The starting design is an antibody Fv with no reliably predicted position on its target, a type II toxin-antitoxin system RelE/ParE family toxin from unclassified Bacteroidota.

Target: MKRIIYDDNVLDYLDSLIDILFDKEYFSFYESSEKYVDGILDFVEENIFVKSKKVAPKYFNRYGKNLFYIFYKPNKRTTWFIFFQLKDNVYLIKYITNNHVSGSHIRGLKGNSLISL

Starting design: VH: QITLKESGPTLVKPTQTLTLTCTFSGFFKFERNTEDSWIRQPPGKALEWLASINSKDNKNYNPSLKSRLTVTKDTSKNQVVLTMTNMDPVDTATYYCARAQAFVFKYWGQGTLVTVSS VL: DIQMTQSPSSLSTSVGDRVTITCRASQDIEYALAWYQQKPGKAPKLLIYDADYLQRGVASRFSGSGSGTDFTFTISSLQPEDVATYFCQQFNSLPWTFGQGTKLEIK

Modelled complex:
């Protein structure tokens, strides 16, 4: 039976992300920030078992060995990248980031070519 | 800080009903695929899983004790409650609450010793 | 119910020694096995899940291996703070069941 486990670092990041999105005025209501972050988790749980996974570049070995990733585009401007280890039927989510984070390592991720031009 | 704390009586007479409450604090806002369980340990013996309740209010009971157990959840108080009827001296144990992620008990309360005697 | 049988029931050894504890399931549980440490008067602490995944914050001297019915827990170099009871748990099917435990002591 396939299982998804979130590393505590990831859960901690997602909790903090709600506050960041609201404080940076991406949303007028705190509840909208909560719903947005909840949507990332919904995507992972609906798609990670069936979506074509990509091998993570070597840069991401700092977050774990043998990482794969999938991506989520809630809109044309934003791409979320979800990095995970897979062993047997366990999907361990190790790192989550997006295309608005600066760095060549983010710009080089596959699945973002239409937006990251 | 993630914590679980059991509360309830420490001494119960035979035939009485035991009610234990587990209070959760400091947990992540986005806890998915979690299950809250009651687990007991008689002195010097193995742990025994009693009952569980998940975030969707699905309940499971140890078949050997099913007729005596009820588990409920109060999400507004972050509490899970165990009721165990017709207590007997053999039910003397430390009672733990625990939270599982993907069926692995990652977080445990300190436990509460419940003694069943006249 | 899946019965979990641990061996040995107790073990006394020296600081720095390699410790090995085994757990056998009465039927195939694939990798659905966890290892816990319990010190006297304390709650259990998760060490290893899915047979060989080290829980975050757990010392690297702890490890696990195995699949199917036979599982091994290892402490590569025993430390004084490792005095505890160690037990396995299967999470393949309900009811969740635990091994009887192995008491580990220092000579």
């Amino acid at each position: 039976m396939k299982r998804i486990i979130y590393d505590d670092n990831v859960l901690d990041y997602l909790d903090s992300l709600i506050d960041i999105l609201f404080d940076k005025e991406y949303f007028s209501f705190y509840e909208s920030s909560e719903k947005y972050v909840d949507g990332i988790l919904d995507f992972v749980e609906e798609n990670i078992f069936v979506k074509s996974k990509k091998v993570a570049p070597k840069y991401f070995n700092r977050y774990g060995k043998n990482l794969f990733y999938i991506f989520y585009k809630p809109n044309k401007r934003t791409t979320w990248f979800i990095f995970f280890q897979l062993k047997d039927n366990v999907y361990l989510i190790k790192y989550i980031t997006n295309n608005h984070v600066s760095g060549s390592h983010i710009r080089g991720l596959k699945g973002n070519s239409l937006i990251s031009l | 800080q993630i914590t679980l704390k059991e509360s309830g009586p420490t001494l119960v007479k035979p035939t009485q009903t035991l009610t234990l409450t587990c209070t959760f604090s400091g947990f992540f806002k986005f806890e998915r695929n979690t299950e809250d369980s009651w687990i007991r340990q008689p002195p010097g013996k193995a742990l025994e899983w009693l009952a569980s309740i998940n975030s969707k209010d699905n309940k499971n009971y140890n078949p050997s004790l099913k007729s005596r157990l009820t588990v409920t959840k109060d999400t507004s108080k972050n509490q899970v409650v165990l009721t165990m009827t017709n207590m007997d001296p053999v039910d003397t144990a430390t009672y733990y609450c625990a939270r599982a992620q993907a069926f692995v008990f990652k977080y445990w309360g300190q436990g509460t010793l419940v003694t069943v005697s006249s | 119910d899946i019965q979990m049988t641990q061996s040995p029931s107790s073990l006394s050894t020296s600081v720095g020694d390699r410790v090995t504890i085994t757990c056998r399931a009465s039927q195939d549980i694939e990798y659905a096995l966890a290892w816990y440490q319990q010190k006297p008067g304390k709650a259990p602490k998760l060490l290893i899940y899915d047979a060989d995944y080290l829980q975050r914050g757990v010392a690297s001297r702890f490890s696990g291996s195995g699949s199917g019915t036979d599982f091994t827990f290892t402490i590569s170099s025993l430390q004084p703070e490792d005095v505890a009871t160690y037990f396995c748990q299967q999470f393949n099917s309900l009811p969740w069941t635990f091994g009887q435990g192995t008491k580990l002591e220092i000579k």

All structures and binding changes here are computed rather than measured, reflecting how a model judges each variant's interface. Numbering runs sequentially along each chain, and residues without a heavy-chain or light-chain label belong to the target. Each variant is made from and compared with the baseline, the best design so far.

## Variant 1

Problem: What follows from R to W at heavy-chain position 32 and A to Y at heavy-chain position 102, where neither original residue has dependable contacts?

Solution: The variant comes out behind in the prediction, and both edits are dropped. Its placement is also uncertain, so contacts cannot explain the loss.

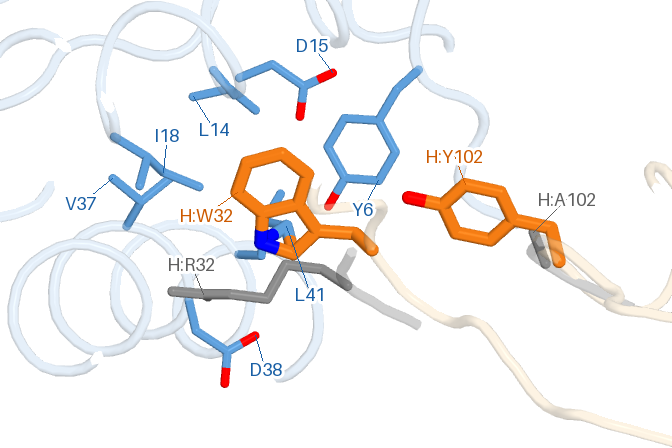
Heavy-chain R to W at position 32 and A to Y at position 102, with the old binder laid onto the new pose, show old side chains in gray, new in orange and target residues including Y6, D38 and L41 in blue. The close-ups each come from a single predicted structure, whose polar contacts are dashed; the discussion ignores those that don't recur across predictions.

## Variant 2

Problem: From the same unsettled start, what about E to M at heavy-chain position 31 and A to E at light-chain position 51?

Solution: A large predicted gain makes this the baseline. The antibody now sits in a defined position, where light-chain E51 forms a salt bridge with K87 and heavy-chain M31 grazes L11. The charge pair plausibly anchors CDR-L2, though either edit could contribute.

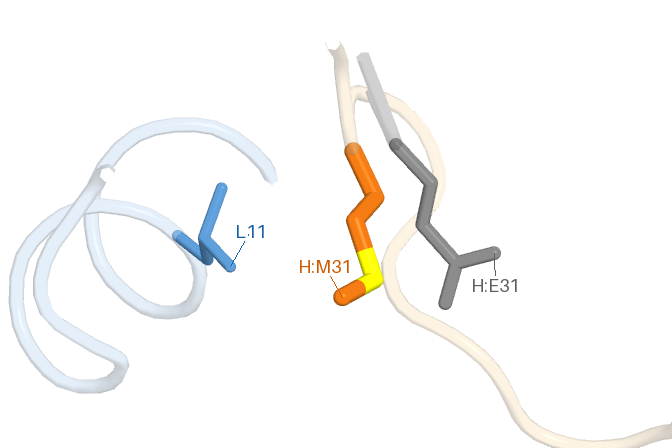
Heavy-chain E to M at position 31 appears with target L11.

## Variant 3

Problem: Heavy-chain F28 rests against D8, L11, D12 and D15, while heavy-chain Q101 touches I5 and hydrogen-bonds to the Y6 backbone. How do F to Y at position 28 and Q to V at position 101 fare?

Solution: The modelled interface deteriorates sharply, and the baseline stays. No clear binding arrangement remains. Valine's side chain cannot replace glutamine's hydrogen bond to the target strand, which may be the cause.

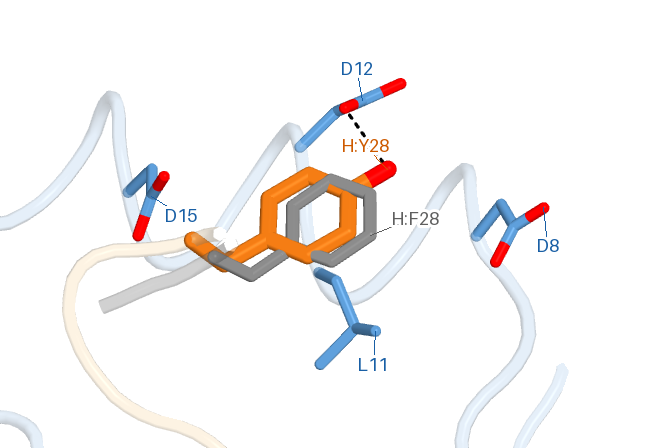
Heavy-chain F to Y at position 28 appears with target D8, L11, D12 and D15.

## Variant 4

Problem: Heavy-chain F103 lies against R3, and light-chain Y53 against K87 and L92. What happens with F to W at position 103 and Y to E at position 53?

Solution: The pair brings a large predicted loss and is discarded. The tryptophan keeps R3 and reaches M1, but the glutamate finds no lasting partner. Losing the ring over leucine and lysine's hydrocarbon stem is a likely cost.

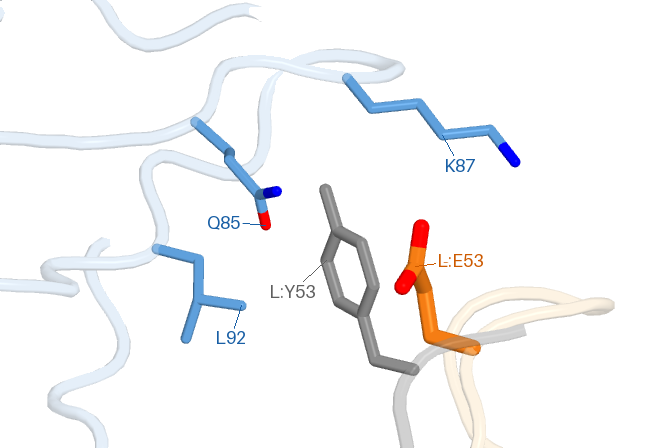
Light-chain Y to E at position 53 appears with target Q85, K87 and L92.

## Variant 5

Problem: Heavy-chain R32 forms salt bridges with D38 and D42, bonds to the D38 backbone and touches Y6 and L41. Light-chain R56 touches D8, hydrogen-bonds to N9 and pairs with D12. What do R to V at position 32 and R to H at position 56 do?

Solution: They come out far behind in the prediction and are dropped. The model can no longer place the antibody reliably, perhaps because two positive charges facing acidic helices are gone.

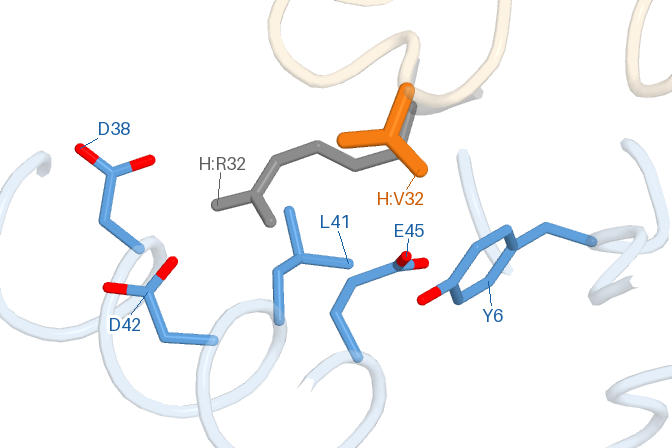
Heavy-chain R to V at position 32 appears with target Y6, D38, L41, D42 and E45.

## Variant 6

Problem: Heavy-chain F28 covers D8, L11, D12 and D15, and light-chain D52 pairs with K87. What comes of F to I at position 28 and D to G at position 52?

Solution: The predicted loss is large, so the baseline holds. Placement becomes uncertain. Removing either a broad ring or a salt bridge could be responsible, and glycine may also loosen the loop.

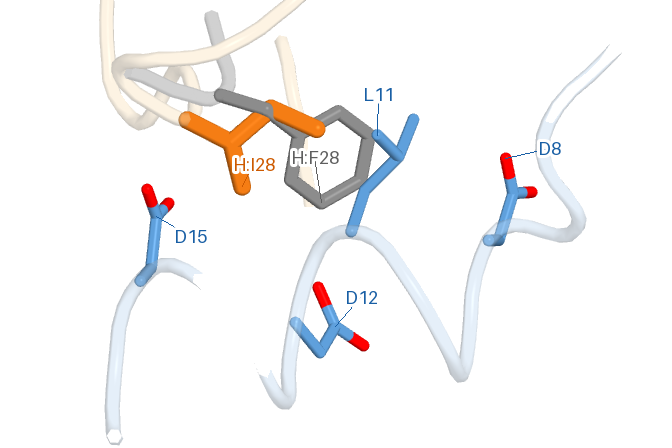
Heavy-chain F to I at position 28 appears with target D8, L11, D12 and D15.

## Variant 7

Problem: Heavy-chain N33 hydrogen-bonds to the I4 backbone, and heavy-chain V104 brushes R3 and I5. What about N to K at position 33 and V to Y at position 104?

Solution: The modelled interface deteriorates greatly, and neither edit is kept. The antibody has no settled position. Both replacements are larger and might crowd the target strand.

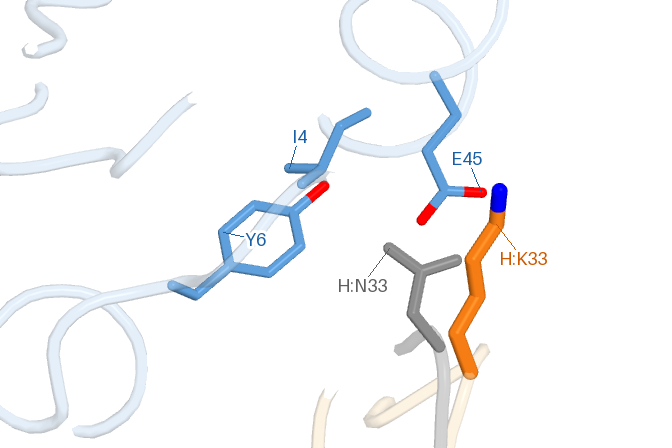
Heavy-chain N to K at position 33 appears with target I4, Y6 and E45.

## Variant 8

Problem: Heavy-chain F28 meets D8, L11, D12 and D15, and light-chain Y53 meets K87 and L92. How do F to Y at position 28 and Y to F at position 53 fare?

Solution: The variant comes out ahead in the prediction and becomes the baseline. Both rings keep their partners, and heavy-chain Y28 adds a hydrogen bond to D8, although heavy-chain A102 leaves I5. The new bond may help, but the edits are not separated. Tyrosine's acceptance here suggests that the valine was the trouble in variant 3.

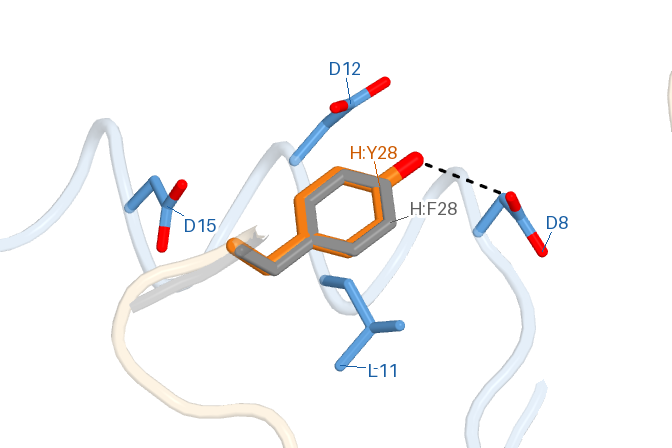
Heavy-chain F to Y at position 28 appears with target D8, L11, D12 and D15.

## Variant 9

Problem: Heavy-chain F105 has no consistent target contact, and light-chain E30 sits near the similarly charged D88. What follows from F to I at position 105 and E to S at position 30?

Solution: The modelled interface improves, and both edits join the baseline. The serine just brushes D88, the isoleucine has no regular partner, and heavy-chain A102 stops packing against R3. Relief of charge repulsion is a plausible reason, though isoleucine could act indirectly.

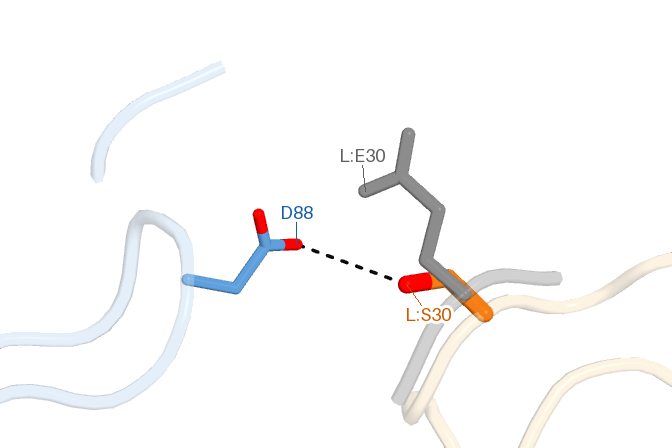
Light-chain E to S at position 30 appears with target D88.

## Variant 10

Problem: Heavy-chain Y107 hydrogen-bonds to D8, and light-chain F53 covers K87 and L92. What happens with Y to H at position 107 and F to Q at position 53?

Solution: A large predicted loss leaves the baseline unchanged. The histidine holds no contact, and the glutamine only skims Q85, K87 and L92. Heavy-chain Y28 shifts from D8 to D12. Weaker packing and lost bonds to D8 probably outweigh new salt bridges from heavy-chain K29 to D15 and D19.

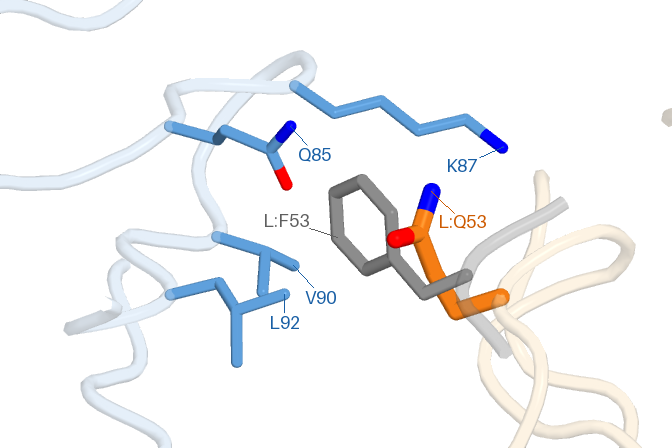
Light-chain F to Q at position 53 appears with target Q85, K87, V90 and L92.

## Variant 11

Problem: Heavy-chain K29 pairs with E34, touches I18 and bonds through its backbone to D15. Heavy-chain R32 now pairs with D38, D42 and E45 and touches L41. What do K to H at position 29 and R to H at position 32 do?

Solution: They fall far behind in the prediction and are discarded. Heavy-chain H29 hydrogen-bonds to target D15 and Y30, and heavy-chain H32 rests on L41 and E45. Both positions lose their salt bridges, suggesting that mostly neutral histidine poorly serves this acidic helix.

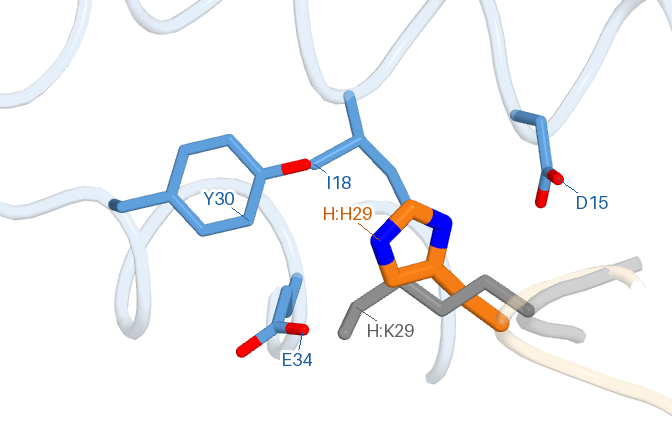
Heavy-chain K to H at position 29 appears with target D15, I18, Y30 and E34.

## Variant 12

Problem: Heavy-chain R32 bridges to D38, D42 and E45, and heavy-chain Y107 bonds to D8. What about R to Y at position 32 and Y to S at position 107?

Solution: The modelled interface deteriorates steeply, so the baseline stands. The new tyrosine touches L41 and E45 and hydrogen-bonds to D42, while D8 loses its bonds to heavy-chain positions 28 and 107. One neutral hydrogen bond probably cannot replace three salt bridges, and serine seems too short to reach D8.

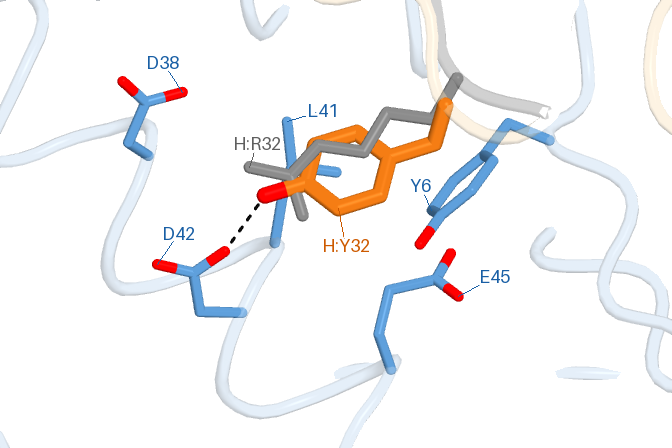
Heavy-chain R to Y at position 32 appears with target Y6, D38, L41, D42 and E45.

## Variant 13

Problem: Heavy-chain F30 nestles among L14, D15, I18, E34, V37, D38 and L41. Light-chain Y49, in the framework, touches I5 and L92. What comes of F to H at position 30 and Y to V at position 49?

Solution: The result is a large predicted loss, and both edits are dropped. No dependable placement emerges. Polar histidine may suit the greasy groove between the helices poorly, and valine offers less surface than tyrosine.

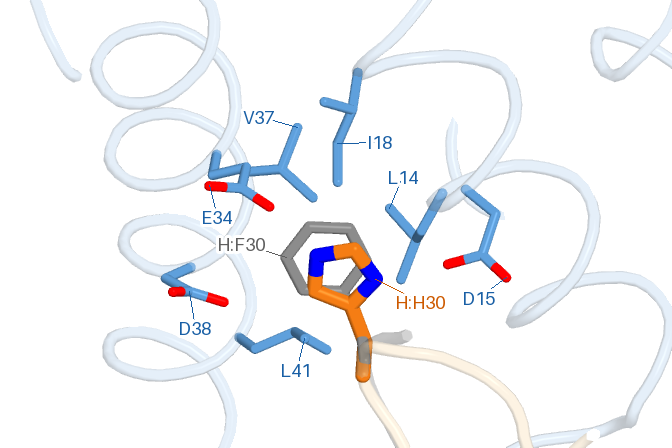
Heavy-chain F to H at position 30 appears with target residues including L14, I18, V37 and L41.

## Variant 14

Problem: Heavy-chain R32 engages D38, L41, D42 and E45, and light-chain Y49 covers I5 and L92. How do R to Y at position 32 and Y to D at position 49 fare?

Solution: The variant lands far behind in the prediction and is set aside. The new tyrosine touches only Y6, and the aspartate pairs with R3. Heavy-chain K29 gains salt bridges to D15 and D19, but these additions apparently cannot repay the lost arginine bridges and hydrophobic cover.

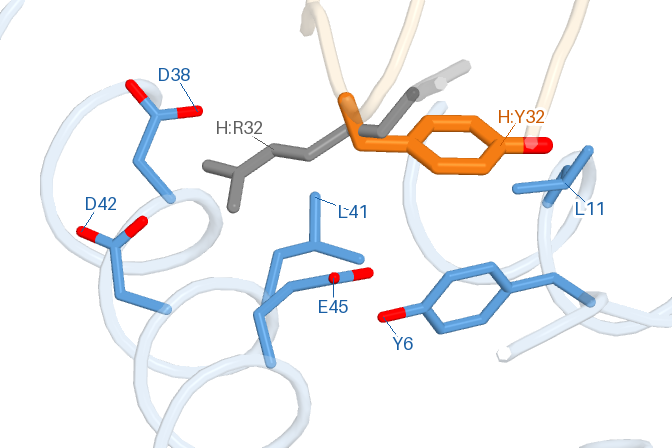
Heavy-chain R to Y at position 32 appears with target residues including Y6, D38, D42 and E45.

## Variant 15

Problem: Light-chain S30 grazes D88, and light-chain R56 touches D8, bonds to N9 and pairs with D12. What follows from S to T at position 30 and R to Y at position 56?

Solution: The prediction is about level, and the baseline is retained. The threonine has no stable contact, while the tyrosine lies along D7, D8 and N9. Heavy-chain F103 gains M1 and light-chain F53 gains V90, so added packing may offset the lost polar bonds.

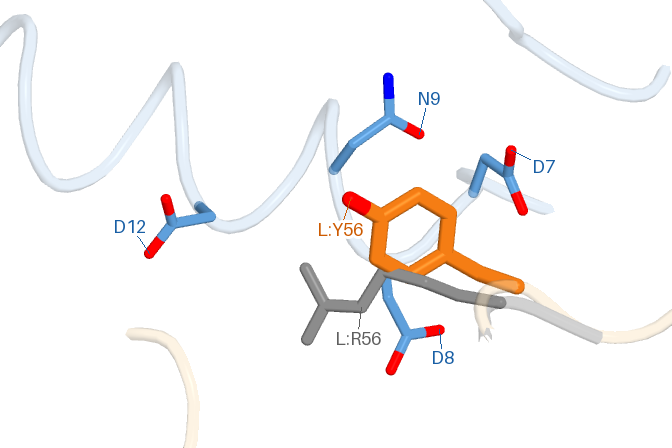
Light-chain R to Y at position 56 appears with target D7, D8, N9 and D12.

## Variant 16

Problem: Heavy-chain Y28 bonds to D8 and also covers L11, D12 and D15, while light-chain F53 meets K87 and L92. What do Y to Q at position 28 and F to M at position 53 do?

Solution: The modelled interface deteriorates severely, and neither edit survives. The glutamine bonds to D12 but gives up D8, and the methionine keeps only K87. Flexible side chains seem to cover these surfaces less well than rings.

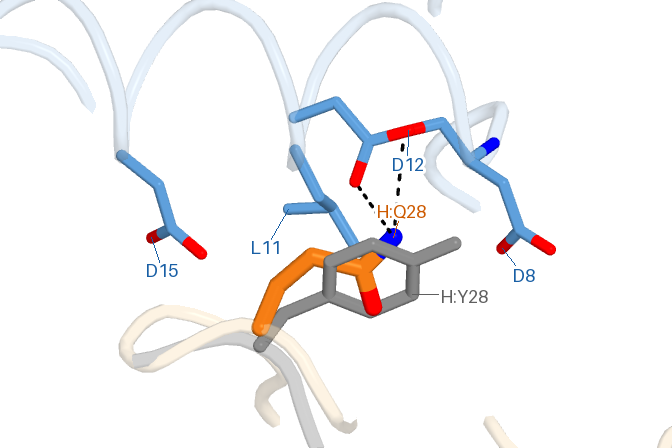
Heavy-chain Y to Q at position 28 appears with target D8, L11, D12 and D15.

## Variant 17

Problem: Heavy-chain F30 occupies the groove lined by L14, I18, V37 and L41, and light-chain Y49 touches I5 and L92. What happens with F to Y at position 30 and Y to D at position 49?

Solution: The predicted loss is large, and the baseline remains. The new tyrosine keeps the groove contacts except D15, while the aspartate again trades I5 and L92 for R3. Lost hydrophobic packing is a likely cause, though a hydroxyl in the groove may also hurt.

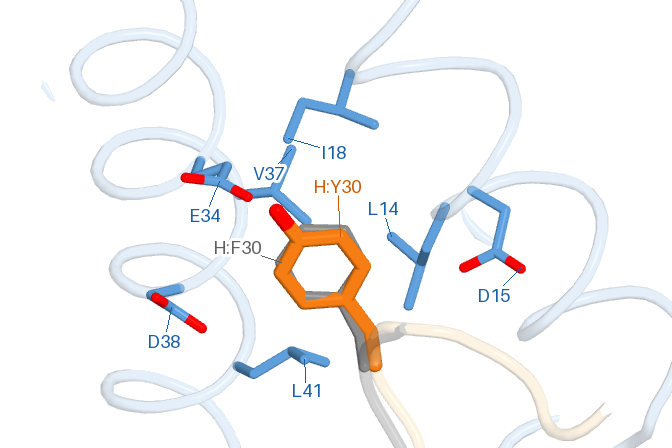
Heavy-chain F to Y at position 30 appears with target residues including L14, D15, I18, V37 and L41.

## The best design and what the target favors

Variant 9 ranks best, far ahead of the start in the prediction and with a confidently modelled interface. Its edits leave heavy-chain Y28, M31 and I105 and light-chain S30, E51 and F53.

Final design: VH: QITLKESGPTLVKPTQTLTLTCTFSGFYKFMRNTEDSWIRQPPGKALEWLASINSKDNKNYNPSLKSRLTVTKDTSKNQVVLTMTNMDPVDTATYYCARAQAFVIKYWGQGTLVTVSS VL: DIQMTQSPSSLSTSVGDRVTITCRASQDISYALAWYQQKPGKAPKLLIYDEDFLQRGVASRFSGSGSGTDFTFTISSLQPEDVATYFCQQFNSLPWTFGQGTKLEIK

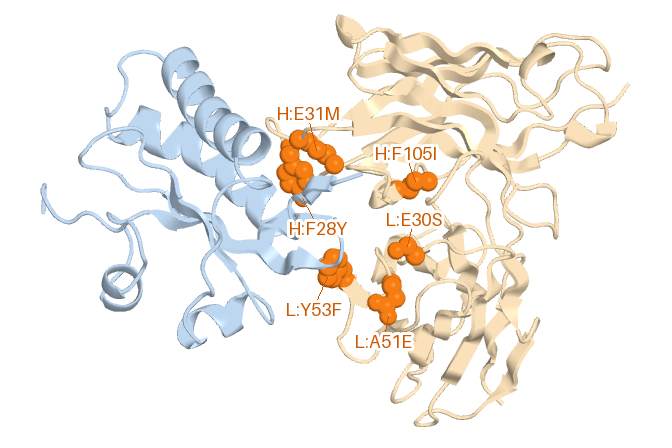
The whole final complex shows the target in pale blue, the binder in pale orange and side chains that differ from the start as orange spheres.

Because the edits come in pairs, preferences at single positions are inferences. Against the acidic helices, the predictions favor positive side chains at heavy-chain positions 29 and 32, phenylalanine in the groove at heavy-chain position 30, and tyrosines bonding to D8 at heavy-chain positions 28 and 107. Along the target strands, they favor a hydrogen bond from heavy-chain Q101 to the Y6 backbone, aromatic rings at light-chain positions 49 and 53 over I5, K87 and L92, and acids at light-chain positions 50 to 52 facing R3 and K87. Light-chain position 56 appears more permissive, accepting arginine or tyrosine.

The predictions disfavor an acid beside D88, neutral replacements for the basic residues facing the helix from E34 to E45, and trading well-packed rings for smaller or more polar side chains, even when that adds a hydrogen bond or salt bridge.